The starting design is an antibody Fv directed at the large ribosomal subunit protein bL21 from Eubacteriales.

Target: MYAVLKTGGKQYRVQEGDVIYVEKLDAEVDSTVELEEVLAVGTDAGIKVGAPVVAGAKVVAKVAAQGKAKKVIVFKYKAKKDYRRKNGHRQPYTKLVIEKIEA

Starting design: VH: EVQLVQSGAEVKKPGSSVKVSCKASGGTSKARILSWVRQAPGQGLEWMGVILHSVGFTNYAQKFQGRVTITADESTSTAYMELSSLRSEDTAVYYCARAESGTLRFQYWGQGTLVTVSS VL: NFMLTQPHSVSESPGKTVTISCTRSSGSITFRLVQWYQQRPGSAPTTVIYENNKRPSGVPDRFSGSIDSSSNSASLTISGLKTEDEADYYCQSSSFTQPMFVFGGGTKLTVL

Here is the predicted structure of the unmutated complex.
């Protein structure tokens, strides 16, 4: 069984035991979250596709970590000598371990 | 009831790209599964990829990963398959095939689009 | 990844019965629904069996499907063969991973 879930404006195809990195969720490390924006559920019998969500479906995940992605520094030496952009912003993320797909 | 009408045949040079359209008419369900399947001359059916239409999720066969892009435009009920870096081995009839939510059978097939890649 | 293996060709006389096999290379076929498609030259495929053994409306009951767990295979059986049954036949199944859908290599049925 797999699910296509949406969180933080992004889609993830997941199975039980998968590790995913999503846009930060307001949850404590080691807590459990329920993700209800499930767009599709695949089984041996078929693929249920949401319109836009599959009713009654949810993904149960454990919060394994809260963090920030590494800084992204962009240099344009050959294209534009006048601009060195330093984007020091690190994107917050939540590490999730998929525990259960309920459909 | 549901009809899938594809764009016309194309002749392409190696290294170019092709974009084939598949327009659906009839039926009203937005929750559907659309695959692209090709068939080289004298060969079998080969699955290329799928789009879950209402949600935009795509999955591609590993052989085509990086060369194929499947998209959909809900306002026109049209799906597209674009294949880049064409080679002579890509000469085939390209089908769109549709399954309804909750099934794995492709009940509806387009008429096929012949793409010829010649040097 | 898995493959579905079919014989390249089969032949049989009108009125007789033919069986076309479809063997899955990995993962159990018992938990995977199998579809069968018929394709005549110059035409798109049409479904003759879905979900192992179900017939769409309009498909004659002389078409049947079955699963054999011991050989990890599916079979399409056509009884009372008619010359109009001469076509290519493909099995199809699915996976949770890549590839999501797989077709067998196809079998050319000749009705002698």
């Amino acid at each position: 069984m797999y699910a296509v879930l949406k969180t933080g404006g992004k889609q993830y195809r997941v199975q039980e035991g998968d590790v995913i990195y999503v846009e930060k969720l307001d949850a404590e490390v080691d807590s459990t979250v329920e993700l209800e924006e499930v767009l599709a559920v695949g089984t041996d019998a078929g693929i249920k596709v949401g319109a836009p969500v599959v009713a009654g479906a949810k993904v149960v995940a454990k919060v394994a970590a809260q963090g920030k992605a590494k800084k992204v520094i962009v240099f344009k030496y050959k294209a534009k000598k006048d601009y060195r952009r330093k984007n020091g912003h690190r994107q917050p993320y939540t590490k999730l371990v998929i525990e259960k797909i309920e459909a | 009831e549901v009809q899938l009408v594809q764009s016309g045949a194309e002749v392409k040079k190696p290294g170019s790209s092709v974009k084939v359209s598949c327009k659906a008419s009839g039926g009203t369900s937005k929750a559907r599964i659309l695959s692209w399947v090709r068939q080289a001359p004298g060969q079998g059916l080969e699955w290329m990829g799928v789009i879950l239409h209402s949600v935009g999720f795509t999955n591609y066969a590993q052989k085509f990963q990086g060369r194929v892009t499947i998209t959909a435009d809900e306002s026109t009920s049209t799906a597209y398959m674009e294949l880049s870096s064409l080679r002579s081995e890509d000469t085939a009839v390209y089908y769109c095939a549709r399954a309804e939510s909750g099934t794995l059978r492709f009940q509806y097939w387009g008429q096929g689009t012949l793409v010829t890649v010649s040097s | 990844n898995f493959m579905l293996t079919q014989p390249h060709s089969v032949s049989e006389s009108p009125g007789k019965t033919v069986t076309i096999s479809c063997t899955r290379s990995s993962g159990s076929i018992t938990f995977r629904l199998v579809q069968w498609y018929q394709q005549r030259p110059g035409s798109a495929p049409t479904t003759v069996i879905y979900e192992n053994n179900k017939r769409p409306s309009g498909v004659p009951d002389r078409f049947s499907g079955s699963i054999d767990s011991s050989s990890n295979s599916a079979s399409l059986t056509i009884s009372g063969l008619k010359t109009e049954d001469e076509a290519d036949y493909y099995c199809q199944s699915s996976s949770f991973t890549q590839p999501m859908f797989v077709f067998g290599g196809g079998t050319k049925l000749t009705v002698l």

HC and LC mark the antibody's heavy and light chains, and residues without a chain label belong to the target. Numbering runs sequentially along each chain and follows no antibody scheme. Nothing here is measured in a lab: the structures are predicted, and each effect is called from the computed interface.

The Fv sits along the target's G46–V49 strand. In CDR-H3, HC G102 pairs backbone to backbone with I47, HC S101 hydrogen-bonds to the V49 backbone, and HC L104 lies across A45, G46 and I47. HC I33 and HC L52 cover both I47 and V49, joined by HC A31 at V49 and LC F101 at I47. In CDR-H2, HC S54 bonds to the G50 backbone, HC V55 reaches Q11, L39 and V49, and HC F57 rests on V4 and R13. LC R32 forms a salt bridge with D44, LC L33 meets A45, and LC F96 lies against M1, Y2, T43 and D44. This design is the first incumbent, and each mutant is built on and compared with the incumbent of the moment.

## Mutant 1: HC T103→S

This substitution removes a methyl group from a CDR-H3 threonine that only grazes G46 and I47. HC T103→S against the target: no predicted effect. The serine brushes A45, G46 and I47 just as lightly, so the methyl probably contributes little. The incumbent stays.

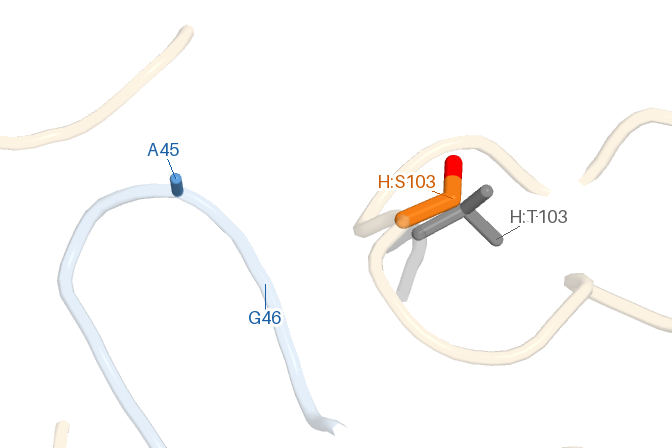
HC T103→S beside A45 and G46, with the old side chain in gray, the new one in orange and target residues in blue. Dashes in these pictures mark polar contacts in a single prediction; the text counts only contacts that most of the models share.

## Mutant 2: LC F101→M

Methionine replaces the CDR-L3 ring that rests on I47. The predicted interaction between the target and this variant suffers. The mutant cannot be placed reliably, so its contacts are unknown. A flexible chain may cover I47 less well than a broad, rigid ring. Phenylalanine stays.

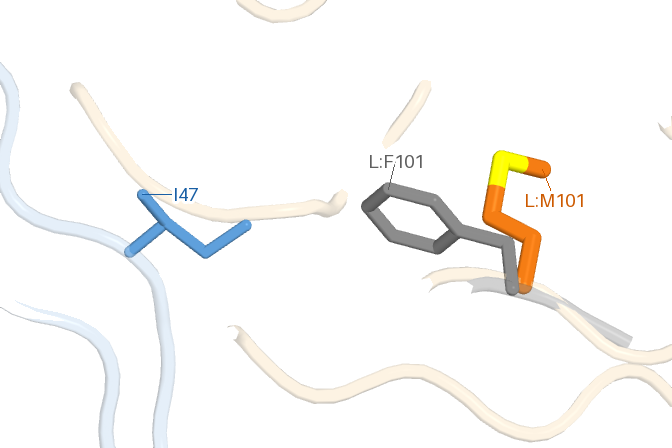
LC F101→M near I47, with the mutant superimposed on the incumbent's pose.

## Mutant 3: HC S54→K

The CDR-H2 serine that hydrogen-bonds to the G50 backbone becomes a long, positively charged lysine. Comment on HC S54→K: seems to help predicted binding greatly.

The lysine holds no consistent contact with the target, but the interface shifts elsewhere. HC R32 takes over from HC A31 against V49, LC T97 meets Q15, and LC P99 settles on Y2 as LC F96 eases off M1 and Y2. The gain may come from this reseating, since the lysine's own contacts do not explain it. This mutant becomes the incumbent.

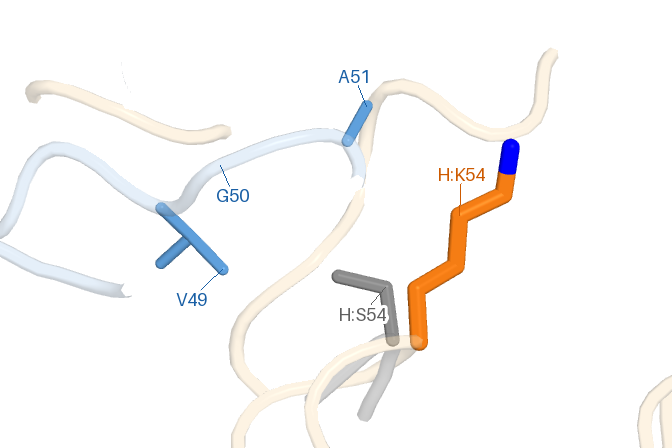
HC S54→K with V49, G50 and A51.

## Mutant 4: LC F96→N

Asparagine replaces a CDR-L3 phenylalanine that now only skims M1, Y2 and Q15. LC F96→N against the target: predicted favorable. The asparagine skims the same residues, so the contacts offer no clear cause. A small polar group may suit a position where a hydrophobic ring finds little to bury against. The substitution is carried forward.

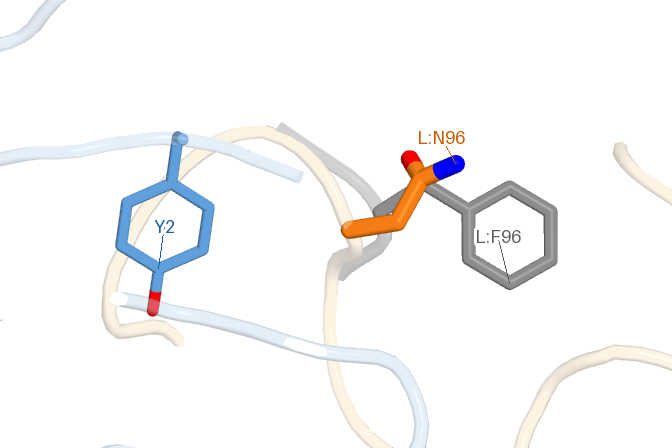
LC F96→N beside Y2.

## Mutant 5: HC G102→W

The CDR-H3 glycine that pairs with the I47 backbone becomes tryptophan. The modelled interaction with the target suffers badly. The indole lies on K48, the backbone bond is absent, and both HC L104 on A45 and LC F101 on I47 lose their packing. Glycine probably lets the loop approach the strand in a way that a bulky residue disturbs. The incumbent stands.

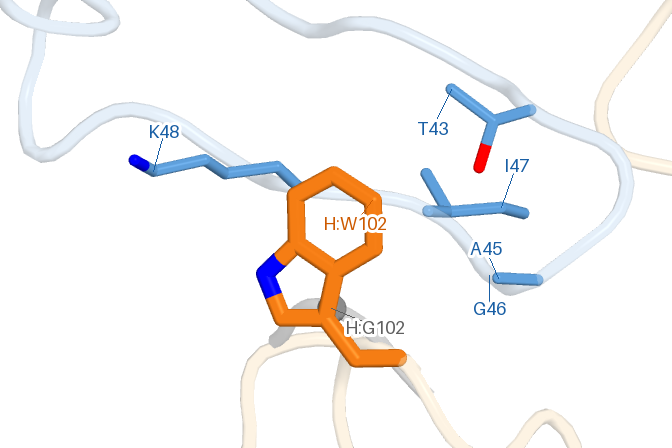
HC G102→W alongside G46, I47 and K48.

## Mutant 6: HC G102→W/T103→Q

The same tryptophan comes with a glutamine next door. In the incumbent, both original residues bond backbone to backbone with I47. Comment on the pair: seems to hurt predicted binding severely.

HC W102 keeps its backbone bond this time while lying on K48, but HC Q103 only grazes G46 and I47, and LC F101 again leaves I47. Keeping that bond at HC position 102 is apparently not enough, which suggests a wider disturbance around I47. Neither substitution is kept.

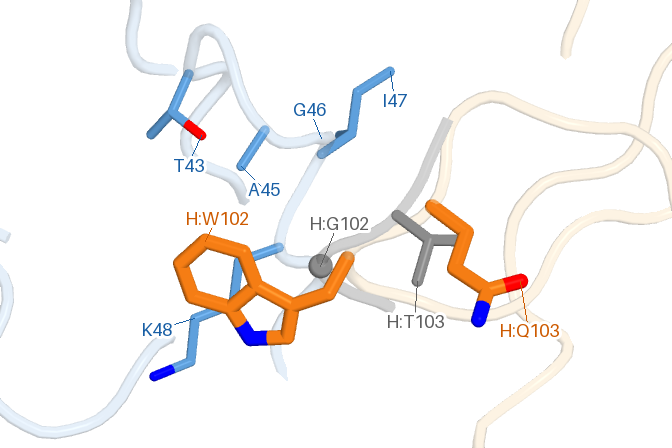
HC G102→W/T103→Q with A45, G46, I47 and K48.

## Mutant 7: LC P99→Y

Tyrosine replaces the CDR-L3 proline that sits against Y2. LC P99→Y against the target: predicted strongly unfavorable. No dependable bound arrangement emerges. Proline restrains a loop and presents a compact face to aromatic rings, and tyrosine plausibly gives up both advantages. Proline stays.

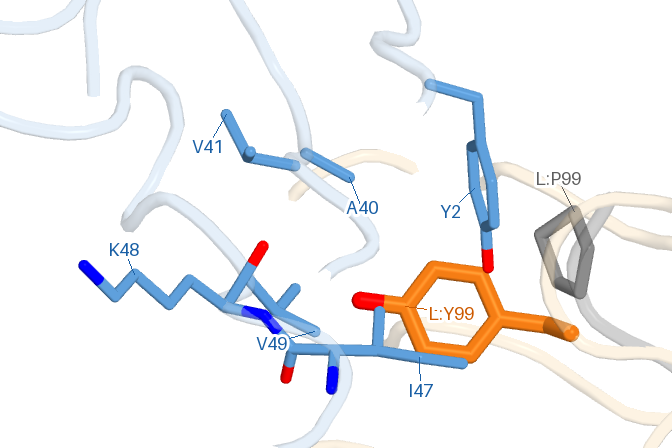
LC P99→Y overlaid on the incumbent's pose, near Y2, A40 and I47.

## Mutant 8: LC L33→H/P99→F

Histidine replaces the CDR-L1 leucine on A45, and phenylalanine replaces the proline on Y2. The computed interaction between the target and this variant suffers heavily.

LC H33 hardly reaches D44 and A45, while LC F99 lies among V4, R13, A40, G42 and I47. LC T97 moves from Q15 to Y2, and its backbone bond to R13 passes to LC Q98. The ring finds plenty to touch, but seemingly by displacing its loop. The weaker contact with A45 may share the blame, and both substitutions are dropped.

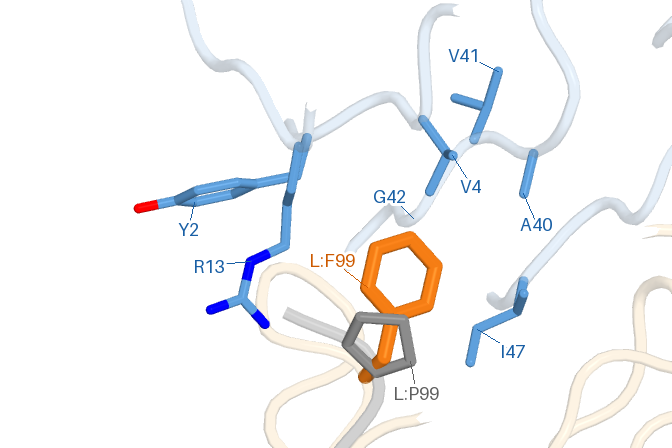
LC P99→F among Y2, V4, R13, A40 and I47.

## Mutant 9: HC L52→F/G102→H

Rings replace the CDR-H2 leucine that touches V49 and the glycine paired with I47. Comment on this combination: seems very harmful to predicted binding.

HC F52 spreads over A40, I47 and V49. HC H102 rests on K48 without the I47 bond, and HC S101 loses its bond to V49. The resemblance to the tryptophan mutants points toward HC position 102, although neither substitution is tested alone. The incumbent is unchanged.

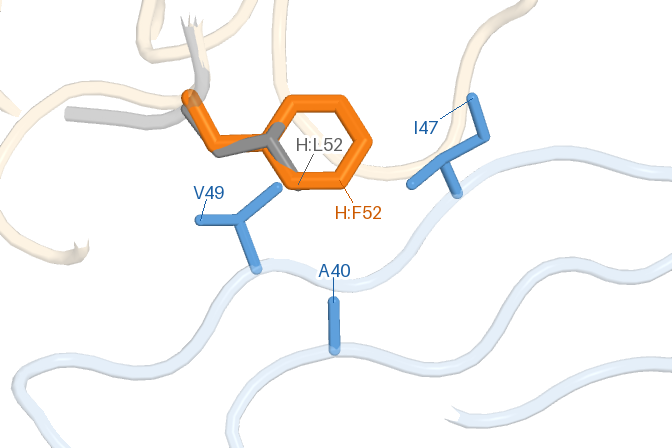
HC L52→F with A40, I47 and V49.

## Mutant 10: HC R32→Y/LC R32→A

Each chain loses an arginine from its first CDR. HC R32 lies against V49 and bonds to its backbone, while LC R32 makes the salt bridge with D44. The pair against the target: predicted favorable.

HC Y32 only brushes V49 and LC A32 only brushes D44, but LC L33 gains a backbone-to-backbone hydrogen bond with D44. A shorter side chain may let CDR-L1 settle against the target's loop, trading an exposed ion pair for main-chain pairing. The credit cannot be divided between the substitutions, and both enter the incumbent.

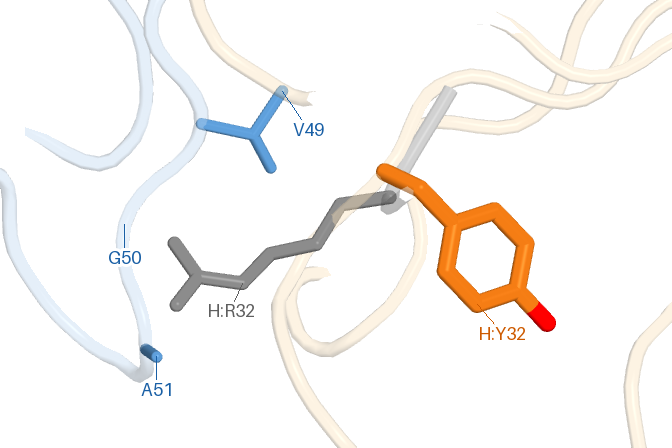
HC R32→Y near V49, G50 and A51.

## Mutant 11: LC T97→E

Glutamate replaces a CDR-L3 threonine that touches Q15 and bonds to R13 through its own backbone. The predicted interaction with the target is essentially unaffected. Both contacts persist, and no salt bridge to R13 appears. A main-chain bond presumably depends little on which of these side chains is attached. Threonine stays.

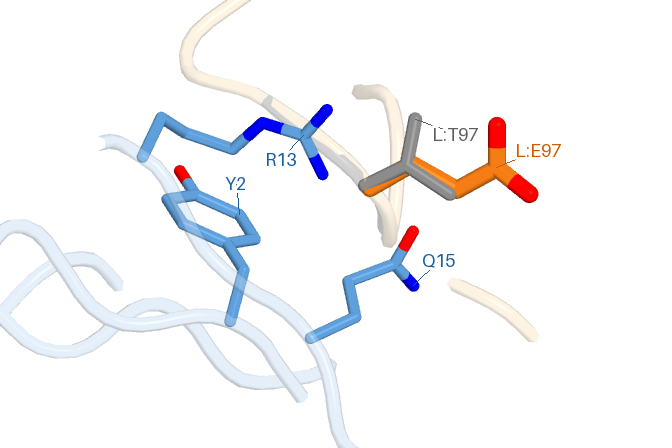
LC T97→E with Y2, R13 and Q15.

## Mutant 12: HC H53→F/LC Q98→L

Two marginal residues become hydrophobic: HC H53 in CDR-H2, which skims V49 and G50, and LC Q98 in CDR-L3, which skims Y2 and R13. Comment on the pair: seems not to matter for predicted binding.

HC F53 remains at the fringe of V49, LC L98 leans on R13, and LC P99 picks up I47. The added packing may be too superficial to count. Neither substitution is kept.

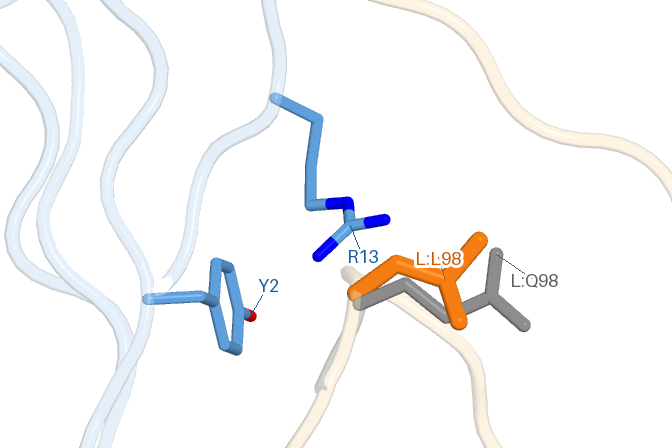
LC Q98→L beside Y2 and R13.

## Mutant 13: HC I33→F

The CDR-H1 isoleucine covering I47 and V49 grows into a phenylalanine. HC I33→F against the target: no appreciable predicted effect. The ring covers the same pair, while HC L52 comes off I47 and HC V55 comes off V49. The larger residue appears to fit at its neighbors' expense. Isoleucine stays.

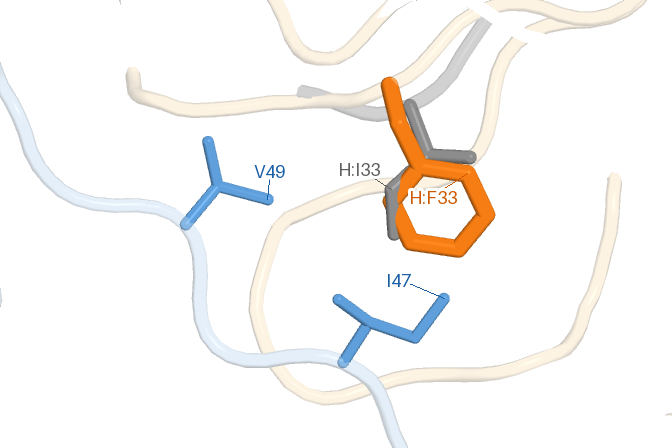
HC I33→F with I47 and V49.

## Mutant 14: HC S101→F

Phenylalanine replaces the CDR-H3 serine that hydrogen-bonds to the V49 backbone. The modelled interaction between the target and this variant suffers sharply.

The ring lies on K48 and V49, but the hydrogen bond is gone, as is the packing of HC L52 on I47 and HC F57 on R13. The strand's backbone probably needs a small polar partner here, and a ring may also push CDR-H2 out of place. The incumbent stands.

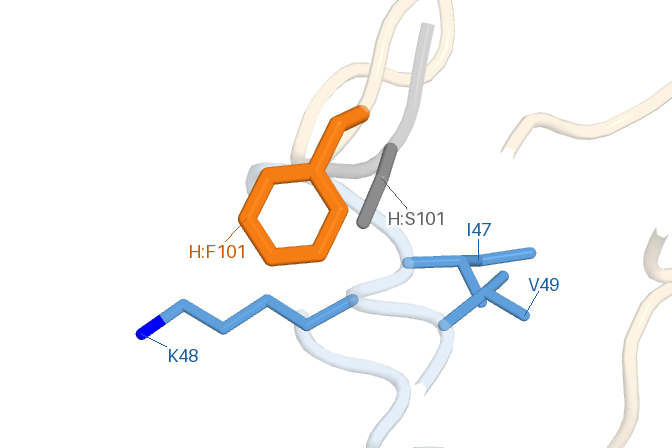
HC S101→F alongside I47, K48 and V49.

## Mutant 15: LC Q98→V

The glutamine at the edge of Y2 and R13 becomes valine. Comment on LC Q98→V: seems to make no difference to predicted binding. Like leucine before it, valine rests on R13, which suggests that a small hydrophobic contact with this charged residue is worth little. Glutamine stays.

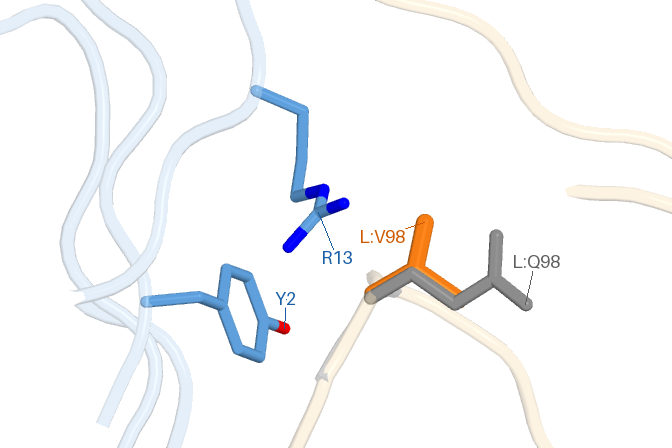
LC Q98→V beside Y2 and R13.

## Mutant 16: LC F31→Y

This substitution adds a hydroxyl to a CDR-L1 ring that scarcely reaches D44. LC F31→Y against the target: predicted neutral. The tyrosine is just as peripheral and makes no hydrogen bond to the target, so its hydroxyl likely faces solvent. The incumbent is unchanged.

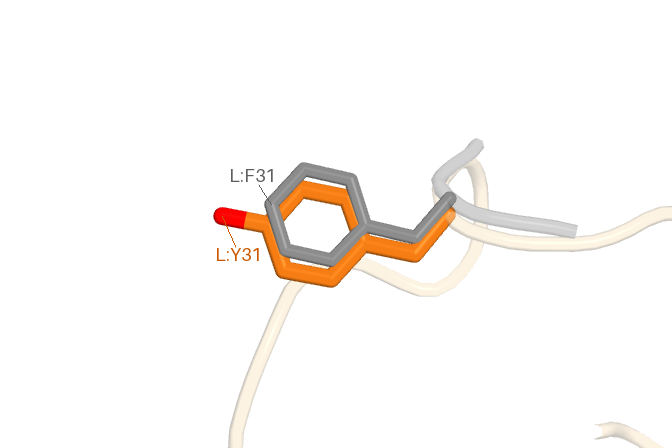
LC F31→Y, with no target residue close enough to be drawn.

## Mutant 17: HC G102→R/LC P99→R

Arginines replace the glycine paired with I47 and the proline against Y2. The predicted interaction with the target suffers greatly. The complex is too uncertain for its contacts to be read. The result fits the earlier intolerance of large residues at both positions, though the added charge may also contribute. Neither substitution is kept.

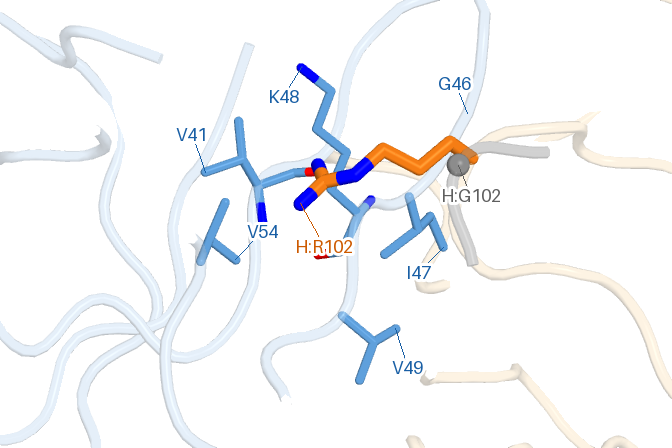
HC G102→R superimposed on the incumbent's pose, near G46, I47, K48 and V49.

## Mutant 18: LC L33→P

Proline replaces the leucine that touches A45 and pairs with the D44 backbone. Comment on LC L33→P: seems to hurt predicted binding.

The proline only grazes D44 and A45. HC L104 also loses A45, and I47 loses both its packing with HC L52 and its backbone bond to HC T103. Proline has no amide hydrogen to donate and restricts the backbone, either of which could undo the D44 pairing and loosen the neighboring loops. Leucine stays.

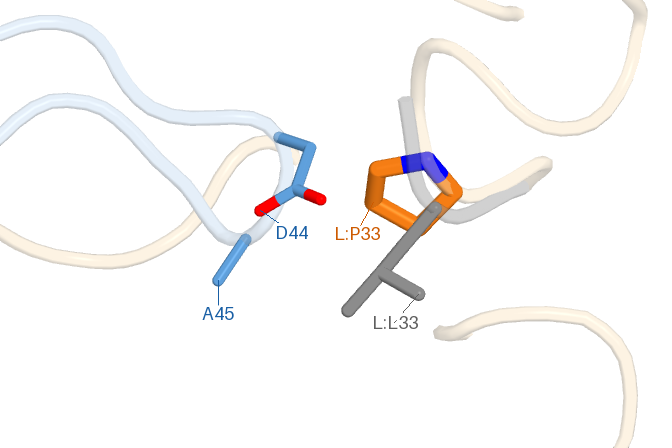
LC L33→P beside D44 and A45.

## The final design

The best design overall is mutant 10, which carries HC R32→Y/S54→K and LC R32→A/F96→N. It is predicted to bind far better than the start, and its interface is modelled with confidence.

Final design: VH: EVQLVQSGAEVKKPGSSVKVSCKASGGTSKAYILSWVRQAPGQGLEWMGVILHKVGFTNYAQKFQGRVTITADESTSTAYMELSSLRSEDTAVYYCARAESGTLRFQYWGQGTLVTVSS VL: NFMLTQPHSVSESPGKTVTISCTRSSGSITFALVQWYQQRPGSAPTTVIYENNKRPSGVPDRFSGSIDSSSNSASLTISGLKTEDEADYYCQSSSNTQPMFVFGGGTKLTVL

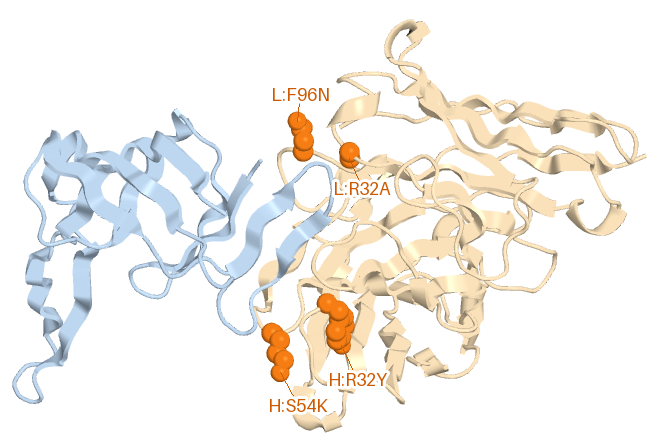
The whole final complex, with the target in pale blue, the binder in pale orange and the side chains that differ from the start as orange spheres.

## What the target wants

The predictions favor a binder that follows the backbone of the G46–V49 strand and covers its hydrophobic side chains. The backbone pairing calls for a small polar residue at HC S101 and glycine at HC G102, with HC T103 adding a main-chain bond to I47. Hydrophobic cover for I47 and V49 comes from HC A31, HC I33, HC L52, HC V55, HC L104 and LC F101. HC position 33 accepts a ring, and LC position 101 prefers phenylalanine to methionine.

Around this core, the favored model has LC L33 pairing with D44, a compact LC P99 on Y2, the LC T97 backbone bonded to R13, and HC F57 on V4 and R13. The predictions also prefer lysine to serine at HC position 54, where it rests on A51 in the final model, and asparagine to phenylalanine at LC position 96. HC Y32 and LC A32 are favored as a pair, even at the cost of the D44 salt bridge.

They disfavor bulky residues at HC positions 101 and 102 and LC position 99, even when these make new contacts, and they disfavor proline at LC position 33. The side-chain changes tried at LC positions 31, 97 and 98 leave predicted binding about where it is.